# Reviewing a minibinder against bacterial methionine–tRNA ligase

The site on bacterial methionine–tRNA ligase posed a problem of mixed chemistry: a binder had to cover greasy leucine and methionine side chains while accommodating the lysines and polar backbone around them. All structures and binding outcomes here came from computational prediction, not measurement.

Target sequence: MSNDLPKQAETRSAAETLSPSVDSSEIVNAGTPAIQAAAQQADEQIDIELFGRVKLRVGQIESAEKIEKSKKLLKLQVNLGPTYGKRQILAGISQFYQPEELVGRKIVVVANLKPAKLMGEESQGMLLAASNQDLSVLNLVDPGQDLEVGSEVR

Starting binder, three helices and 75 residues: SSVAETVARLRAIIAVFAPQLERFERERPGDPKVERAAELLTRLEFLVILYDYDMYEEVESIIREFRRVMAELNQ

This is the structural model for those sequences.
């Protein structure tokens, strides 16, 4: 009646017990080494107050274009609503998204990062993306299309 | 070097120098060298997340300047 035991352990170990490779992105999220390093250094728990200092917002991409000096970075103009305004954000997603398919898309942005200049361009935030371990799949974190631009993400 | 090796180097540099810079920020508020070092450290921190092989020359340039500024602060 049951299954085709004696392969229970094989079935359990092969497919269903493996965790997803949330720490595998080398392009958009913290890359595999950075995620593994952060996990090793951040095995410690954090206070909810620390998390609360990260200001996440729904943003809407108004334009996207490639950066000639980089094969991976896109330069995005993103509306973060009335509090944070419009921002230029650099994202390493060019291998997964063409610029034209990004326009109008709503994304999740870390809105209170200090700006940084990279490849001759300024980045005034960072979008969130998820990927598998071997970088064959990457998805922008999607807040849905029915939220107002600038909505809080908690 | 590989993306993973470069990111590991970035992480190591940040780990060594970020506490020193935090001390300088407390002790020397407004010092232009401290402000420059903080700007460079922020760029290195972005690169831990965004680095790929086509940024190698940019990364090496930032590391070189950051090390020079930190050395000057420690004199």
């Amino acid at each position: 009646m049951s299954n085709d035991l004696p392969k229970q352990a094989e079935t359990r170990s092969a497919a269903e017990t493996l965790s997803p490779s949330v720490d595998s992105s080398e392009i958009v999220n913290a890359g595999t080494p950075a995620i593994q390093a952060a996990a090793q250094q951040a095995d410690e728990q954090i206070d909810i107050e620390l998390f609360g200092r990260v200001k996440l917002r729904v943003g809407q991409i108004e334009s996207a274009e490639k950066i000639e000096k980089s094969k991976k970075l896109l330069k995005l103009q993103v509306n973060l609503g009335p509090t944070y305004g419009k921002r230029q954000i650099l994202a390493g997603i060019s291998q997964f998204y063409q610029p034209e398919e990004l326009v109008g898309r709503k994304i999740v942005v870390v809105a209170n990062l200090k700006p940084a200049k990279l490849m001759g361009e300024e980045s005034q935030g960072m979008l969130l993306a998820a990927s598998n371990q071997d970088l064959s799949v990457l998805n922008l974190v999607d807040p849905g299309q029915d939220l107002e631009v600038g909505s809080e993400v908690r | 070097s590989s993306v993973a090796e470069t990111v590991a180097r970035l992480r190591a540099i940040i780990a060594v120098f970020a506490p020193q810079l935090e001390r300088f920020e407390r002790e020397r508020p407004g010092d232009p060298k401290v402000e420059r070092a903080a700007e460079l450290l922020t760029r290195l921190e972005f690169l831990v997340i965004l680095y790929d092989y086509d940024m190698y020359e940019e990364v090496e340039s930032i590391i070189r300047e950051f090390r020079r500024v930190m050395a000057e602060l420690n004199q």

Initially, binder helix 2 lay against target Leu113, Ala116, Leu118 and Met126, while the following loop and helix 3 met target Ser70 through Leu73 and Met119. In each round, a script made substitutions in the incumbent, the best binder so far.

## Round 1: Phe46→Trp/Val48→Tyr

Binder Phe46 rested on target Leu113, Ala116, Leu118 and Met126; its helix 2 neighbour Val48 had no stable contact. The binder with Phe46→Trp/Val48→Tyr was predicted to underperform the starting design. It could not be placed confidently. Tryptophan may have been too bulky, but either substitution could have been responsible.

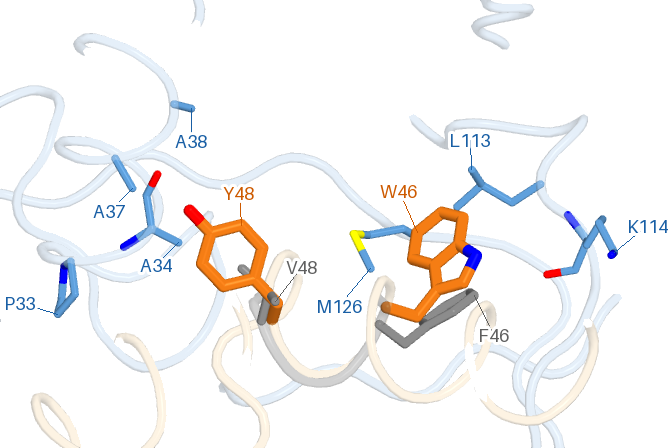
Phe46→Trp/Val48→Tyr overlaid on the earlier pose near target Leu113, Lys114 and Met126, with old side chains gray, new ones orange and target residues blue. The close-ups each come from a single predicted structure, whose polar contacts are dashed; the text follows the consensus of the predictions, so the two can differ.

## Round 2: Leu50→Ala/Asp52→Phe

Binder Leu50, on helix 2, touched target Met126, and binder loop residue Asp52 formed a salt bridge with target Lys72. The Leu50→Ala/Asp52→Phe substitutions reduced predicted affinity. No reliable pose emerged, plausibly because hydrophobic cover and a charge pair were removed together.

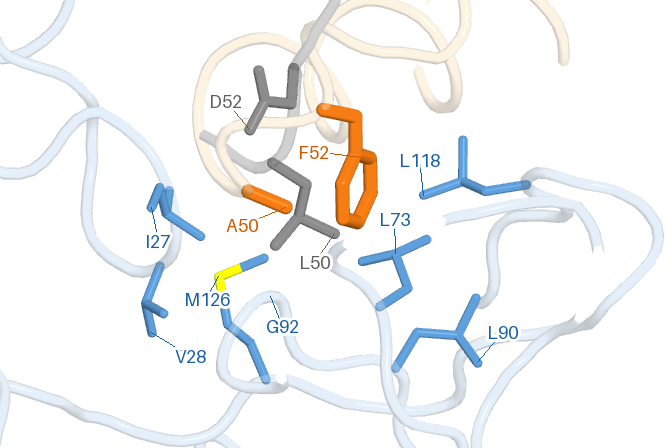
Leu50→Ala/Asp52→Phe overlaid on the earlier pose, with target Leu73, Leu118 and Met126.

## Round 3: Phe46→Tyr

This substitution added a hydroxyl to the binder ring lying against target Leu113, Ala116, Leu118 and Met126. As a result of Phe46→Tyr, predicted affinity was gained, and the variant became the incumbent. In a shifted pose, tyrosine kept those contacts, added target Lys114 and Pro115, and hydrogen-bonded to the Lys114 backbone. It probably suited a hydrophobic patch with a polar rim.

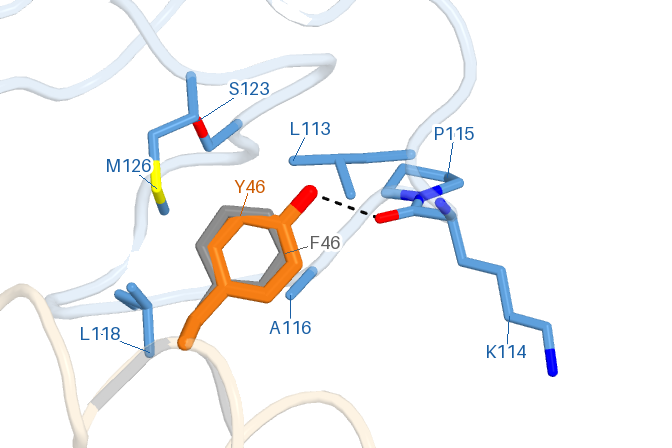
Phe46→Tyr, with the old binder overlaid on the new pose, among target Leu113, Lys114, Leu118 and Met126.

## Round 4: Ala4→Arg/Ala71→Glu

Neither binder Ala4, on helix 1, nor Ala71, on helix 3, held a steady target contact. The binder with Ala4→Arg/Ala71→Glu was predicted to fall far short of the incumbent. Arg4 reached target Gln133, while Glu71 found no partner. The pose shifted, and despite some new contacts, binder Asp54 lost its hydrogen bonds to target Ser70 and Lys71, a possible cause.

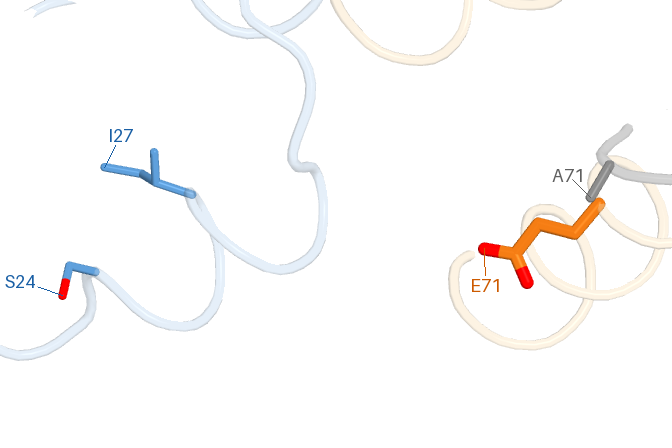
Ala71→Glu beside target Ser24 and Ile27.

## Round 5: Leu47→Tyr

Binder Leu47, on helix 2, leaned on target Leu118. The Leu47→Tyr substitution sharply reduced modelled affinity. Tyrosine still touched Leu118, but the binder shifted, losing the salt bridge from its Asp52 to target Lys72 and the hydrogen bond from its Glu58 to the target Met119 backbone. New contacts elsewhere apparently did not compensate.

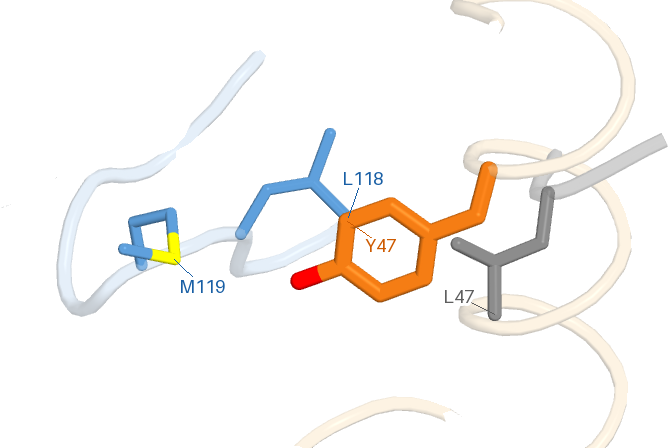
Leu47→Tyr with target Leu118 and Met119.

## Round 6: Phe17→Met/Leu47→Met

Binder Phe17, on helix 1, had no consistent partner, whereas Leu47 contacted target Leu118. With Phe17→Met/Leu47→Met, much of the predicted affinity was lost. The binder adopted a different pose in which neither methionine engaged the target steadily. Losing the Leu118 contact may have mattered, as may altered packing within the binder.

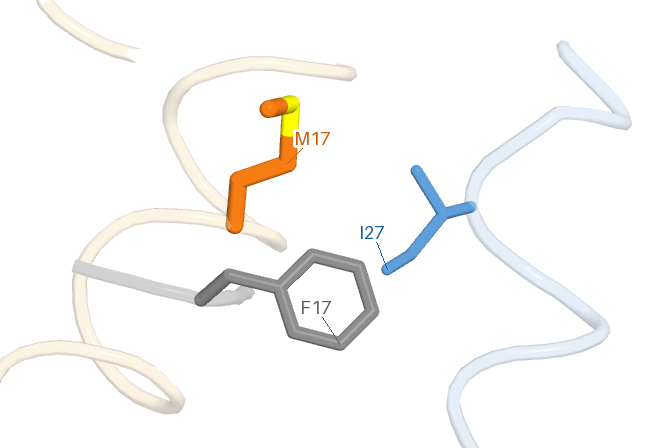
Phe17→Met near target Ile27.

## Round 7: Ala8→Phe/Arg11→Tyr

On binder helix 1, Ala8 made no lasting contact and Arg11 only grazed target Gln8. The binder with Ala8→Phe/Arg11→Tyr was expected to underperform the incumbent badly. Its placement was uncertain, so no contacts could explain the decline.

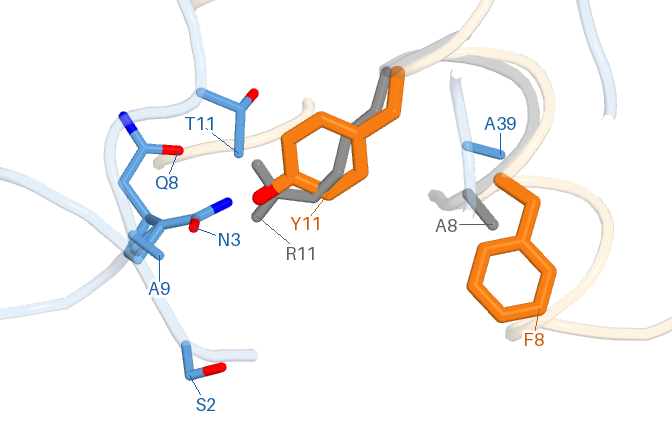
Ala8→Phe/Arg11→Tyr overlaid on the earlier pose near target Gln8, Thr11 and Ala39.

## Round 8: Tyr46→Arg

Binder Tyr46 covered target Leu113 through Ala116, Leu118 and Met126, and bonded to the Lys114 backbone. The Tyr46→Arg substitution greatly reduced computed affinity. Arginine kept that bond and added others to target Ser123 and the Gly125 backbone, but the pose shifted and both it and binder Leu50 lost target Met126. Extra hydrogen bonds seemed a poor exchange for an aromatic face.

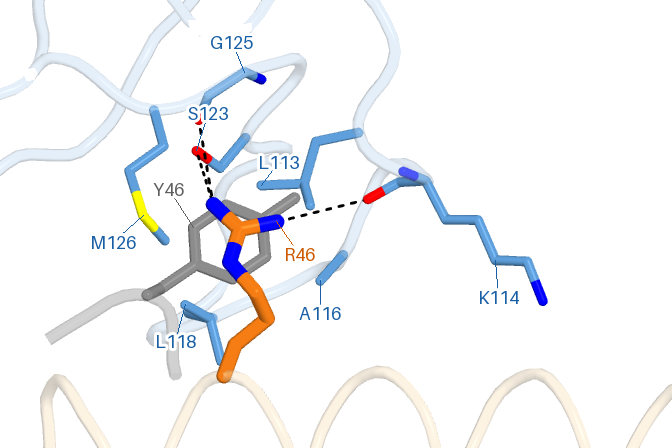
Tyr46→Arg among target Lys114, Ser123, Gly125 and Met126.

## Round 9: Ala12→Glu

Binder Ala12, on helix 1, had no steady contact. As a result of Ala12→Glu, a great deal of predicted affinity was lost. No dependable pose was found. In the earlier pose this position lay near target Ala34, Ile35 and Ala38, nonpolar surroundings that would probably disfavor a carboxylate.

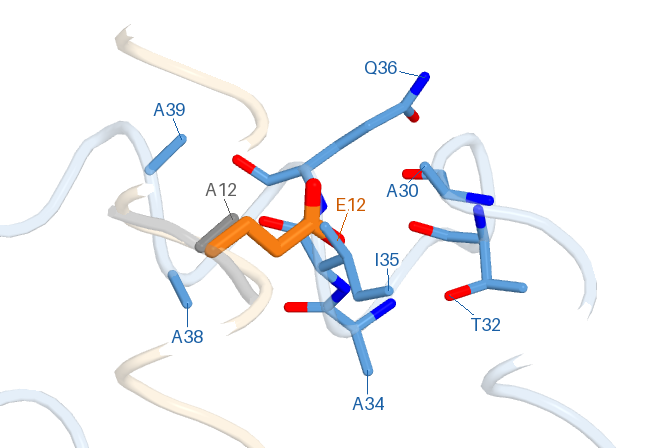
Ala12→Glu overlaid on the earlier pose near target Ala34, Ile35 and Ala38.

## Round 10: Ala4→Arg

Binder Ala4, which had no regular partner, was now replaced alone. The binder with Ala4→Arg was predicted to trail the incumbent by far. Arginine made no steady contact, yet the pose shifted: binder Asp52 traded its salt bridge with target Lys72 for a hydrogen bond to Ser70, which binder Asp54 lost. This substitution could thus account for round 4, though how it acted was unclear.

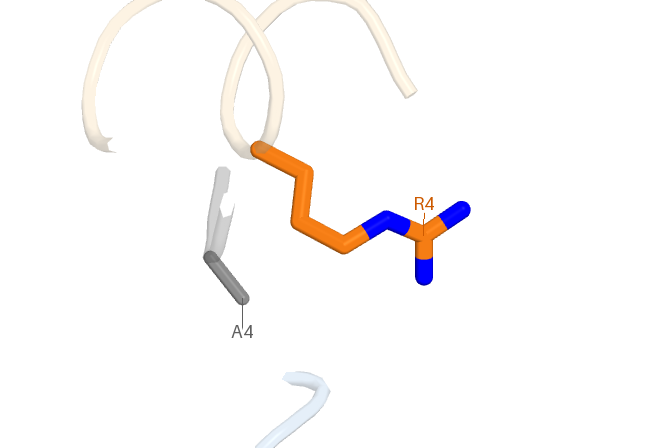
Ala4→Arg, with no target residue close enough to draw.

## Round 11: Leu47→Tyr/Tyr56→Arg

Binder Leu47 touched target Leu118, while Tyr56, on helix 3, had no stable contact. The Leu47→Tyr/Tyr56→Arg substitutions greatly enhanced predicted affinity, and both were carried forward. In a shifted pose, Tyr47 kept Leu118 and hydrogen-bonded to the target Met119 backbone; Arg56 had no steady partner. Since Tyr47 alone had fared badly, Arg56 evidently mattered, perhaps by letting the helices settle differently. It was never tested alone.

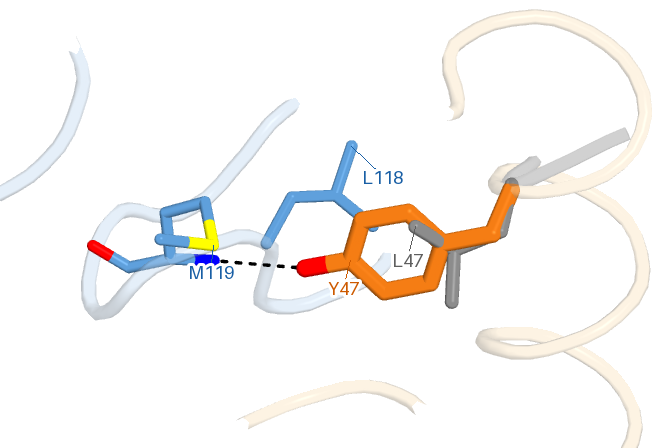
Leu47→Tyr with target Leu118 and Met119.

## Round 12: Tyr47→Ile/Glu58→Trp

Binder Tyr47 and helix 3 residue Glu58 both hydrogen-bonded to the target Met119 backbone, while touching target Leu118 and Met119 respectively. With Tyr47→Ile/Glu58→Trp, modelled affinity dropped steeply. The complex could not be modelled confidently. Both bonding groups had been removed, a plausible cause that could not be divided between them.

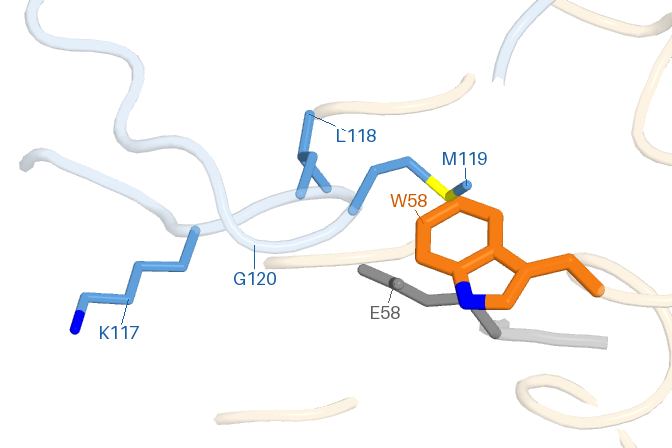
Glu58→Trp near target Lys117, Leu118, Met119 and Gly120.

## Round 13: Asp52→Glu

Binder Asp52 lay against target Lys72 and formed a salt bridge with it. The binder with Asp52→Glu was predicted to underperform the incumbent severely. In a different pose, glutamate merely brushed target Ser70, Lys72, Leu73 and Gly92. With charge unchanged, the extra methylene probably spoiled the loop's geometry.

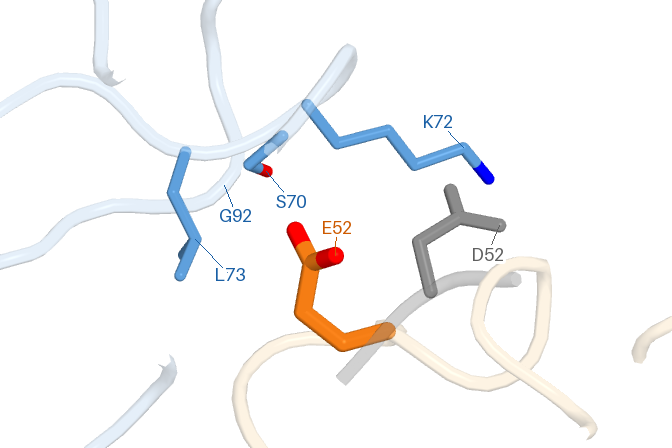
Asp52→Glu near target Ser70, Lys72, Leu73 and Gly92.

## Round 14: Ala15→Phe/Asp54→Glu

Binder Ala15, on helix 1, lacked a steady contact; Asp54, on helix 3, hydrogen-bonded to target Ser70 and the Lys71 and Lys72 backbones. The Ala15→Phe/Asp54→Glu substitutions enhanced predicted affinity, and this variant took over as incumbent.

Binder Phe15 nestled against target Ala15, Leu18, Ala37, Ala38 and Gln41, and the shifted pose brought binder Ala12 onto target Ala34. Binder Glu54 kept the hydrogen bonds and added packing against target Lys71. Covering a second hydrophobic patch probably helped, although neither substitution was isolated.

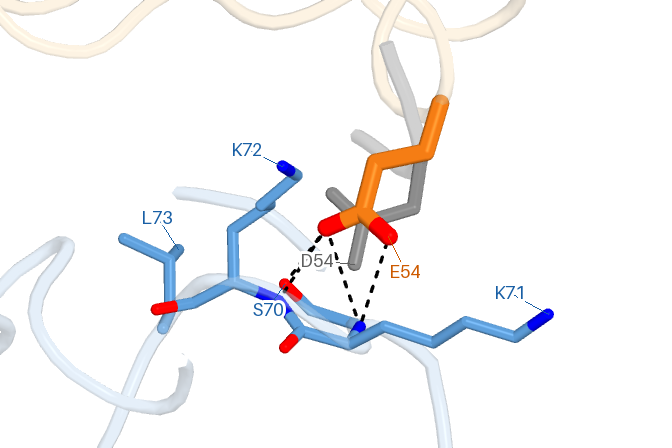
Asp54→Glu with target Ser70, Lys71, Lys72 and Leu73.

## Round 15: Phe17→Leu/Glu54→Asp

Binder Phe17 skimmed target Pro20 and Val22, while Glu54 bonded to target Ser70, Lys71 and Lys72. As a result of Phe17→Leu/Glu54→Asp, predicted affinity fell heavily. Leu17 only grazed target Ser19, and Asp54 touched the lysines without hydrogen bonding. The shift also separated binder Phe15 from target Leu18. Aspartate had made those bonds earlier, so its shorter reach was not a sufficient explanation; losing Phe17 may have contributed.

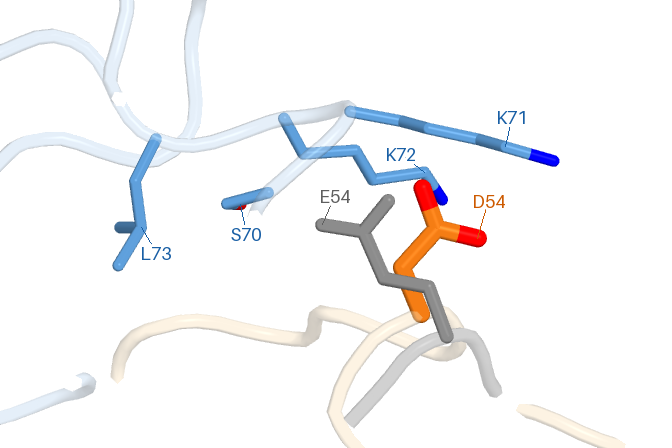
Glu54→Asp with target Ser70, Lys71, Lys72 and Leu73.

## Round 16: Ala12→Gly/Tyr46→Leu

Binder Ala12 now sat against target Ile27, Ala34 and Ile35, and Tyr46 still spanned the patch around target Leu113 and Met126. The binder with Ala12→Gly/Tyr46→Leu was expected to bind far more weakly than the incumbent. The pose shifted, Gly12 hardly reached the target, and Leu46 retained only target Leu118, without the Lys114 backbone bond. Both smaller residues probably left surface uncovered, and glycine may have loosened helix 1.

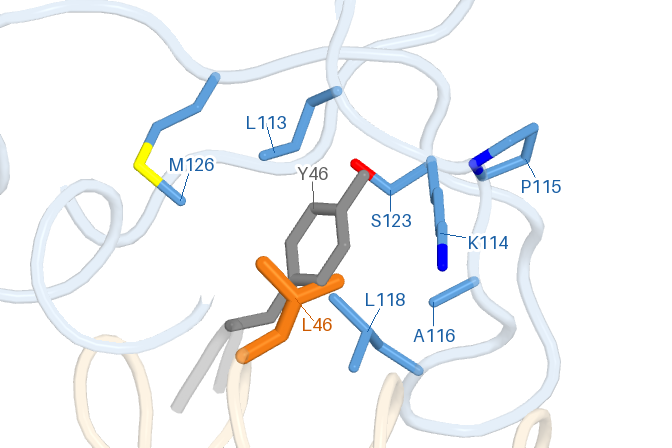
Tyr46→Leu among target Leu113, Lys114, Leu118 and Met126.

## The final design and what the predictions favored

The round 14 design, carrying Ala15→Phe/Phe46→Tyr/Leu47→Tyr/Asp54→Glu/Tyr56→Arg, finished best. It had a confidently modelled interface and was predicted to bind far better than the start.

Final binder: SSVAETVARLRAIIFVFAPQLERFERERPGDPKVERAAELLTRLEYYVILYDYEMREEVESIIREFRRVMAELNQ

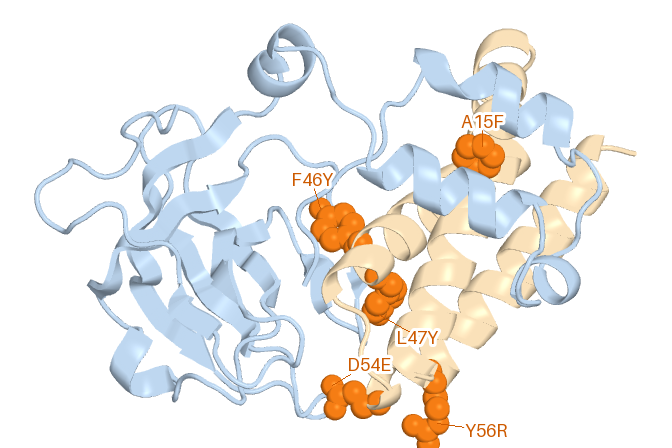
The final complex, with the target pale blue, the binder pale orange and side chains that differ from the start as orange spheres.

The predictions favored hydrophobic cover combined with hydrogen bonds to exposed target backbone. Binder position 46 did best as tyrosine, covering target Leu113, Leu118 and Met126 while bonding to Lys114. Binder Tyr47 served similarly at target Leu118 and Met119, but was favored only alongside Arg56. Binder Ile49, Leu50 and Met55 supplied further nonpolar packing, and Arg43 and Glu58 bonded to the target Lys117 and Met119 backbones.

At the target's Ser70–Lys72 loop, the preferred binder residues were acidic: aspartate at 52 and, in the final setting, glutamate at 54. Against the target's nonpolar helices, the best design placed a small alanine at binder position 12 and phenylalanine at 15.

Substitutions to avoid in the binder were arginine at 4 or 46 and glutamate at 12 or 52. Replacing binder Phe17, or putting tryptophan or leucine at 46, also looked unfavorable, though only in paired substitutions.